Tuning a helical minibinder against a chalcone isomerase domain protein

The target, a chalcone isomerase domain-containing protein from Gammaproteobacteria: MAGIPVPTSARPVPDGPVLPLNGVGVRHKYFLRIYVAALYLPRPADSLNGVLSQPGPKRIWMHFLYYRVSRSQLVGGWLEGFRANLGSTEFQALSARITAFNAMFETLHRGDAVLLDYVPGIGTRVTVRGRERGVIPGADFYRALLRIWLGDHPADGGLKRALLAGHPPGPQ

The starting design, a 71-residue minibinder: NAAIEQARREIAELLESRPEALAAINRHYRRELENPEGESEEDIRRKYRRQFLILRSILQSDIAQVLRDAQ

Here is the predicted structure of the unmutated complex.
Amino acid sequence: MAGIPVPTSARPVPDGPVLPLNGVGVRHKYFLRIYVAALYLPRPADSLNGVLSQPGPKRIWMHFLYYRVSRSQLVGGWLEGFRANLGSTEFQALSARITAFNAMFETLHRGDAVLLDYVPGIGTRVTVRGRERGVIPGADFYRALLRIWLGDHPADGGLKRALLAGHPPGPQ
Amino acid sequence: NAAIEQARREIAELLESRPEALAAINRHYRRELENPEGESEEDIRRKYRRQFLILRSILQSDIAQVLRDAQ
Repeated sequence: MAGIPVPTSARPVPDGPVLPLNGVGVRHKYFLRIYVAALYLPRPADSLNGVLSQPGPKRIWMHFLYYRVSRSQLVGGWLEGFRANLGSTEFQALSARITAFNAMFETLHRGDAVLLDYVPGIGTRVTVRGRERGVIPGADFYRALLRIWLGDHPADGGLKRALLAGHPPGPQ
Repeated sequence: NAAIEQARREIAELLESRPEALAAINRHYRRELENPEGESEEDIRRKYRRQFLILRSILQSDIAQVLRDAQ
């Protein structure tokens, strides 16, 4: 995908299940390639509800393609995605956790990776450039986070369709 | 890794992204002209001219930043 090898599976919880690749695509902005994203799920899903109905672990893997994405651009993108997909009551209920999430990011460059893992019973584990930044409690936060890519107002409509393919792309 | 070598790679990557982005803009523009969905041709043309100018501005700014970082 975009010249980047994409893992065909993931294991977000060390002693947990191996998750197959559900889909992979490229986030564009202004027609520029920004990052590759891949979704890993216990079972195939082709809709947001299909993803959310699975209680097990999940991973969003991001691999940056653009030469530089500043911390302020990342934070702005997170806020834009949350505001586009959450009502004002839901946004306010999550606002402290959104702030904590935003604080976990730094300027990223081409080749840098981000892992957004759902850990059942615990919450969202965030790993940036191979270093764990922290955990945001609550399954409700991870469900809100997924809506950035899979909600009714996704960051990139083509990427949403690719992540919800329900299987890896054909052999390359 | 020398700063100059890194700058050369980053500029090459920025330049490689331009033809793909321009091709995508042109494809979307042609598609919308053929199926305007209630927009005038002039409004569609103005919209995609704006997209090209934004793209050019972003790429010029990013190249300038790469050069500043390499000094």

The site on the target comprises L32 and R33 in a strand, along with Y30, F31, Y66, Y67, R68, H109 and R110 in loops. Every structure and every change in binding described here comes from computation, not from experiment. Each mutant carries one or more replacements in the binder and is compared with the reference, the best design up to that point.

Mutant 1. R18H changes helix 1 of the starting design, which has no reliable placement on the target, so no contacts can be assigned to R18. The variant is probably the stronger binder, and it becomes the reference. The binder now docks, with H18 against the target's L32 and Y66. Giving up a long, positive side chain may help at a site that has several arginines of its own.

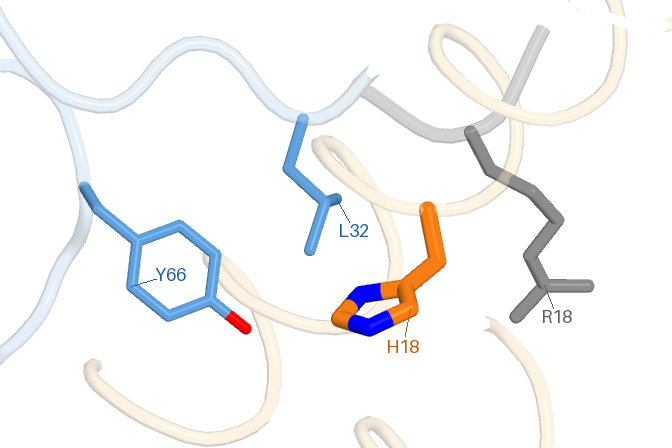
R18H beside target L32 and Y66, with the old side chain in gray, the new one in orange and the target's residues in blue. In every panel, a dashed line is a polar contact in that particular model; the text goes by what most predictions agree on, which may be fewer bonds.

Mutant 2. V66M replaces a helix 2 valine that rests on the target's Y67. The predicted consequence for complex formation is a large loss. No dependable pose remains, perhaps because the long, flexible methionine fits poorly where a compact valine meets the ring.

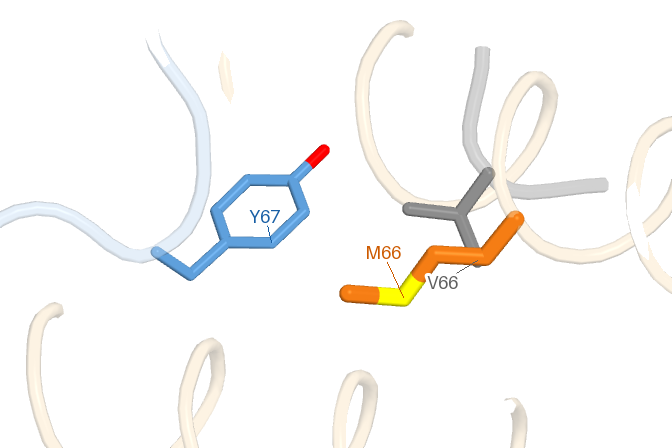
V66M near target Y67.

Mutant 3. Q51H/I54W alters helix 2, where Q51 touches the target's F31 and I54 its Y30. Predicted binding moves steeply downward, and the binder has no settled position. The added rings may crowd the target's aromatic loop, though neither replacement can be blamed individually.

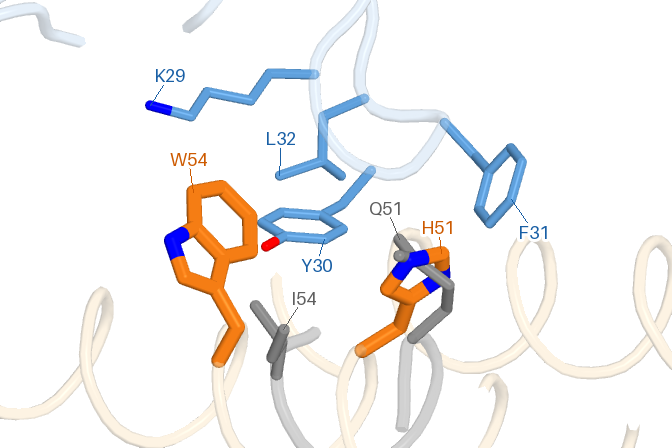
Q51H/I54W with target K29, Y30, F31 and L32.

Mutant 4. A24L enlarges a helix 1 alanine lying against the target's F31. Binding drops, according to the model. L24 still meets F31, so the contacts alone do not explain the decline, but the extra bulk may keep the ring from nestling close to the helix.

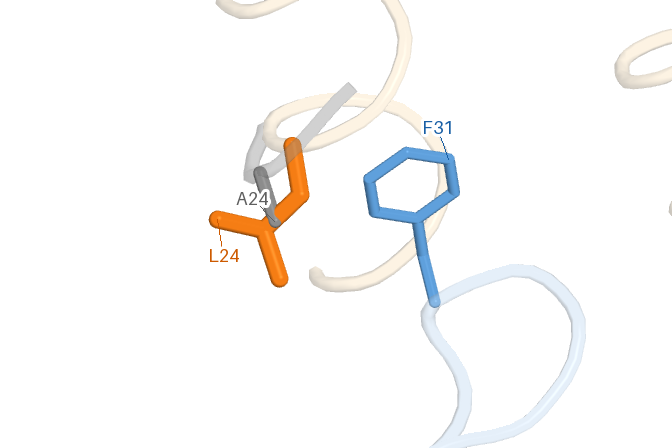
A24L next to target F31.

Mutant 5. H28F changes another neighbor of the target's F31, one turn further along helix 1. Versus the reference, this is probably a much weaker binder. The model cannot place it with confidence. Although phenylalanine could in principle stack with F31, the position may depend on histidine's smaller, polar ring.

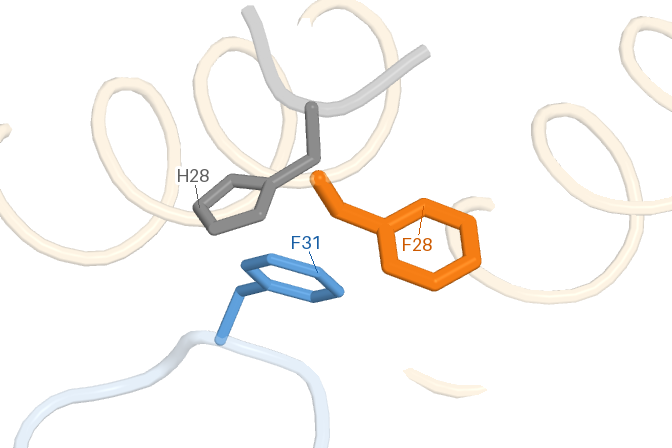
H28F laid onto the earlier design's pose, beside target F31.

Mutant 6. Q51D puts a short acid in place of the glutamine touching the target's F31. It makes essentially no difference to predicted complex formation, and the reference stays. D51 keeps the F31 contact, while the binder's E13 loses touch with target R110. Position 51 apparently tolerates a shorter polar side chain, even a charged one.

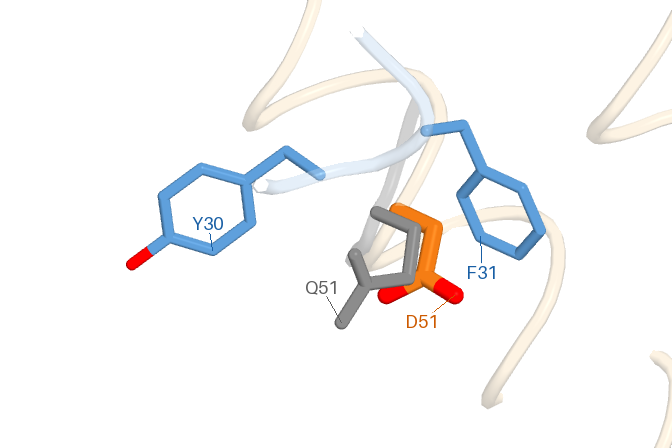
Q51D with target Y30 and F31.

Mutant 7. A21I/I58L involves both helices: A21 sits against the target's F31 and L32, and I58 against its Y30 and L32. The computed direction for binding is sharply downward. No trustworthy pose emerges. Both replacements are hydrophobic, which suggests that shape matters around L32, but their effects cannot be separated.

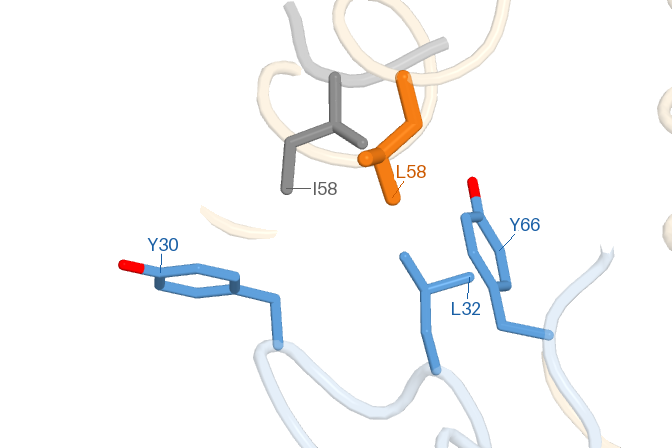
I58L laid onto the earlier design's pose, among target Y30, L32 and Y66.

Mutant 8. Q51M/Q65E replaces two helix 2 glutamines, the first in contact with the target's F31 and the second only grazing R68. Modelled binding falls a long way, leaving no reliable pose. A glutamate near R68 might seem attractive, but any benefit is invisible in this pair, and either replacement could be responsible.

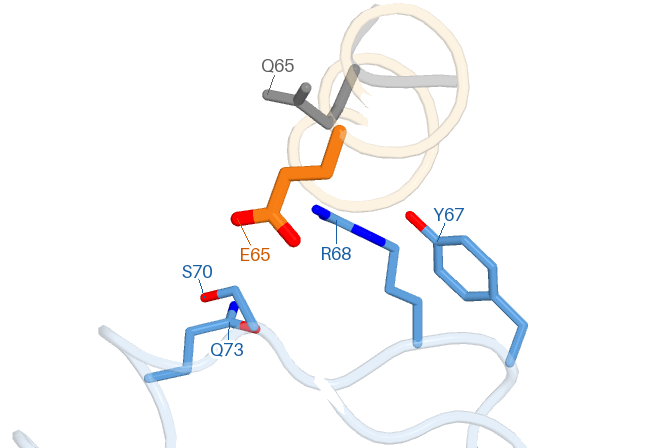
Q65E laid onto the earlier design's pose, near target Y67, R68, S70 and Q73.

Mutant 9. A21N changes only the alanine tucked against the target's F31 and L32. The variant probably binds far more weakly than the reference, and its placement becomes uncertain. Asparagine brings a polar amide into a greasy spot. Since the earlier mutant containing isoleucine here also fares badly, lack of room is a plausible common cause.

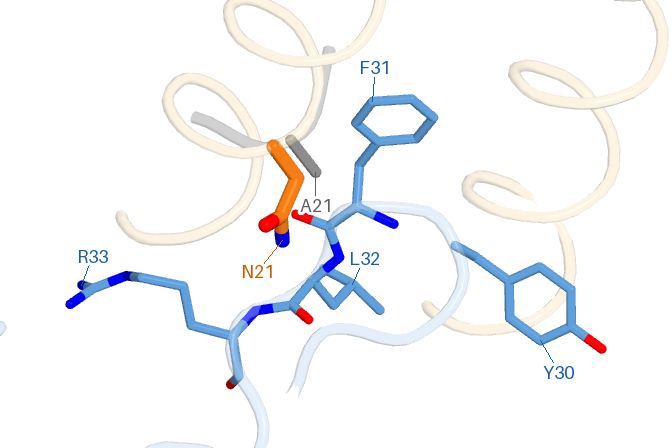
A21N laid onto the earlier design's pose, with target Y30, F31, L32 and R33.

Mutant 10. H18E/I54V replaces the histidine touching the target's L32 and Y66 and shortens the isoleucine on its Y30. The predicted effect on complex formation is about nil, so neither is kept. V54 still reaches Y30, but E18 has no lasting contact. The binder's A21 and I58 slip off L32, while its E20 meets target R33. A ring at position 18 thus seems dispensable in this pair, consistent with the first gain coming partly from removing arginine.

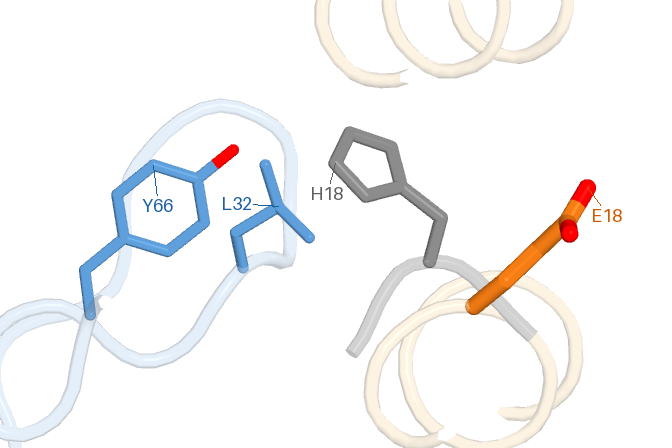
H18E near target L32 and Y66.

Mutant 11. E13L swaps a helix 1 glutamate, which leans on the target's R110, for leucine. Predicted binding moves strongly upward, and this mutant becomes the reference. L13 touches both R110 and Y67 of the target. The binder's S17 now meets target Y66, and H18 trades packing against that tyrosine for a hydrogen bond to it. Leucine likely suits the surface formed by the Y67 ring and the hydrocarbon stem of R110: a nearby arginine does not always call for an acid.

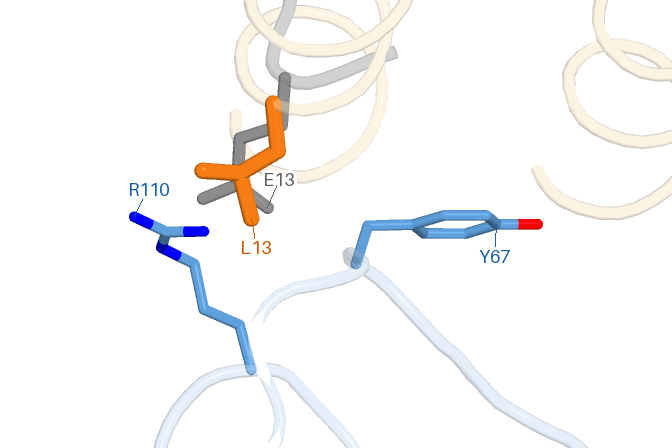
E13L with target Y67 and R110.

Mutant 12. Q51L makes the glutamine beside the target's F31 hydrophobic. Binding drops steeply in the model, and no stable placement is found. With aspartate tolerated and the methionine-containing mutant faring poorly, this position appears to prefer a polar side chain despite its aromatic neighbor.

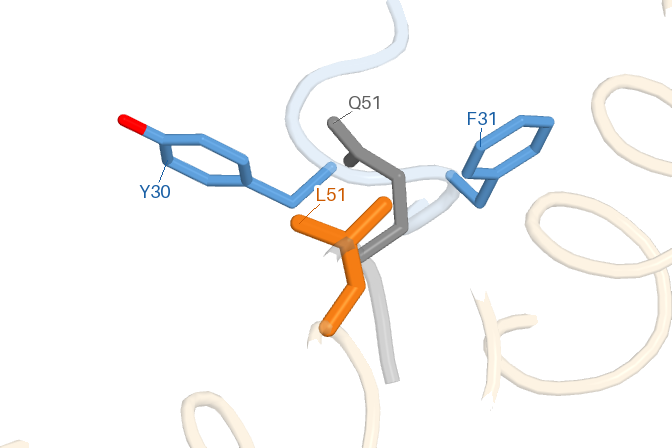
Q51L laid onto the earlier design's pose, beside target Y30 and F31.

Mutant 13. L13A trims the leucine that spans the target's Y67 and R110. Versus the reference, the variant is probably much the weaker binder. A13 touches Y67 but no longer reaches R110, and the hydrogen bonds from binder H18 to target Y66 and from binder D62 to target Y67 disappear. A new salt bridge between binder D69 and target R68 does not compensate. Leucine's benefit therefore seems to lie in filling space, beyond simply removing a charge.

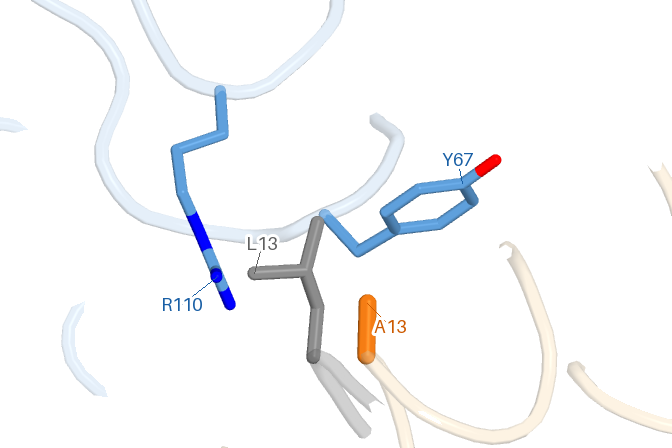
L13A with target Y67 and R110.

Mutant 14. D62R reverses the charge of a helix 2 aspartate that hydrogen-bonds to the target's Y66 and Y67 and also lies against Y67. The computed result is a large loss in complex formation, with no credible pose. Arginine cannot accept hydrogen bonds from tyrosine hydroxyls as a carboxylate does, and it may also be repelled by the target's R68.

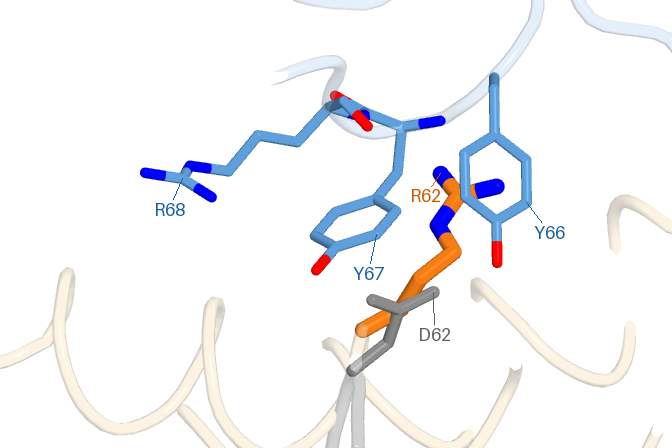
D62R laid onto the earlier design's pose, facing target Y66, Y67 and R68.

Mutant 15. H18Y enlarges the ring that touches the target's L32 and hydrogen-bonds to its Y66. Predicted binding goes neither up nor down appreciably, and H18 stays. Y18 keeps both interactions and also packs against Y66, while binder E16 forms a salt bridge with target R110. However, L13 loses its contacts and D62 its hydrogen bond to Y67, so gains and losses may cancel.

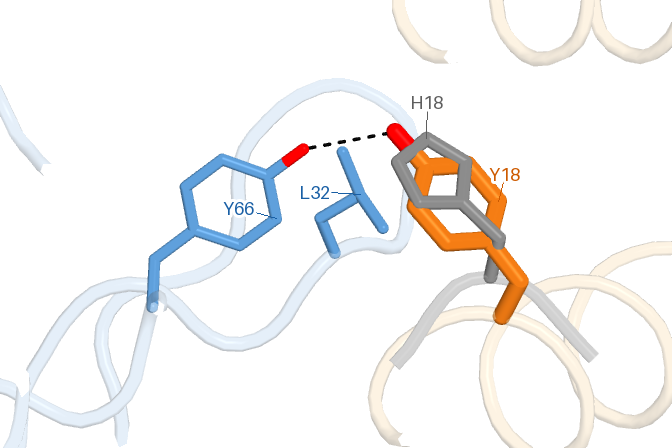
H18Y beside target L32 and Y66.

Mutant 16. H28Q/Q51I changes a residue on each helix, both in contact with the target's F31. The model has binding fall sharply, and the docking becomes unreliable. This agrees with the results for H28F and Q51L, although the share of each replacement is unknown.

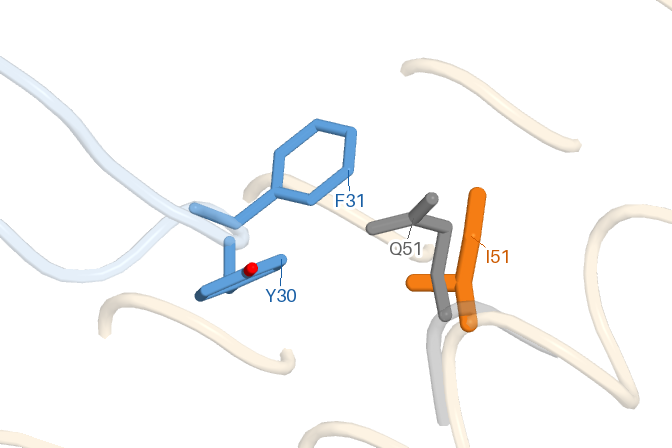
Q51I laid onto the earlier design's pose, near target Y30 and F31.

Mutant 17. L14I/P19A alters helix 1, where L14 contacts the target's Y66 and Y67 and P19 has no persistent target contact. The variant is probably a stronger binder than the reference, and takes its place. I14 touches only Y67, A19 remains clear of the target, and H18 now packs against Y66 as well as hydrogen-bonding to it. Isoleucine may leave H18 more room, or alanine may let the backbone settle; the pair does not reveal which matters.

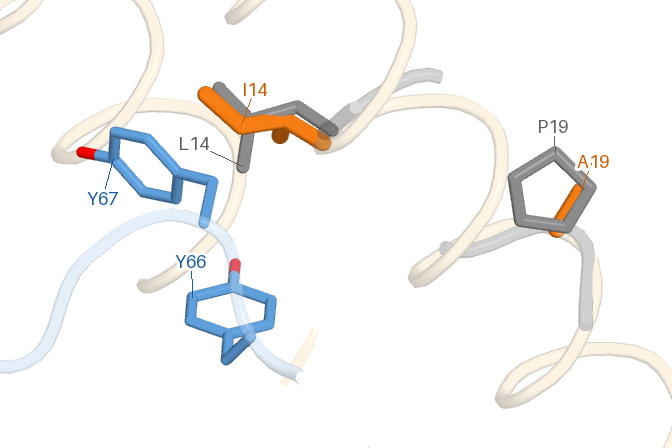
L14I/P19A with target Y66 and Y67.

Mutant 18. E20Q neutralizes a helix 1 glutamate that only brushes the target's R33. Binding holds steady in the model, and E20 is retained. Q20 is just as marginal a contact, suggesting that charge at this edge contributes little.

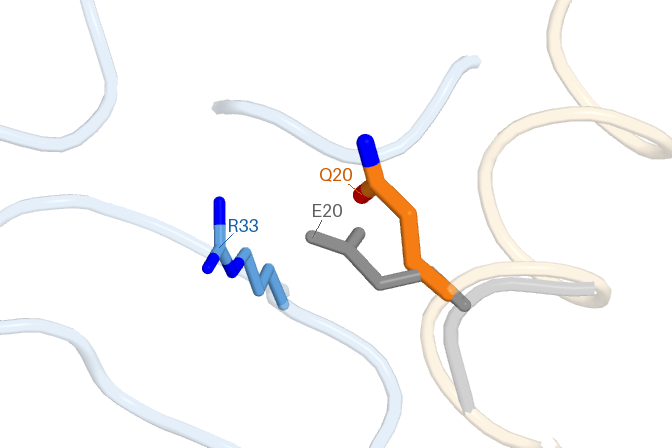
E20Q near target R33.

The best design overall is mutant 17, carrying E13L/L14I/R18H/P19A. It is predicted to bind far better than the starting design, with a confidently modelled interface.

Its sequence: NAAIEQARREIALILESHAEALAAINRHYRRELENPEGESEEDIRRKYRRQFLILRSILQSDIAQVLRDAQ

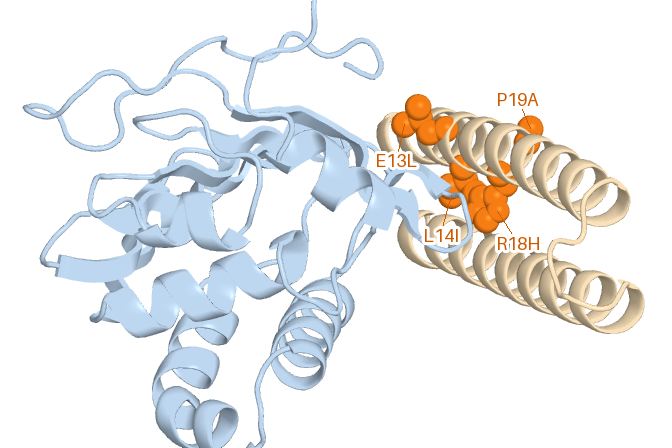
The whole final complex, with the target in pale blue, the binder in pale orange and the side chains that differ from the start as orange spheres.

The predictions favor a binder that fits closely around two largely aromatic patches on this target. At the target's Y66 and Y67, they favor a hydrophobic side chain of leucine's size at binder position 13, reaching across to R110, a compact valine at 66, and aspartate at 62 to hydrogen-bond with tyrosine. Binder E10, I14 and S17 complete this patch, with I14 supported only together with A19. Histidine or tyrosine at 18 links the target's Y66 to its L32.

Around the target's Y30, F31 and L32, the predictions favor alanines at binder positions 21 and 24, histidine at 28, and polar glutamine or aspartate at the neighboring position 51. Binder I25, Y48, I54, L55 and I58 supply the surrounding hydrophobic surface. The models argue against arginine at 18 or 62, glutamate or alanine at 13, larger side chains at 21, 24, 28 or 66, and a greasy residue at 51. Added hydrophobic bulk appears to pay only where there is space to fill, and a new salt bridge alone is no assurance of better predicted binding.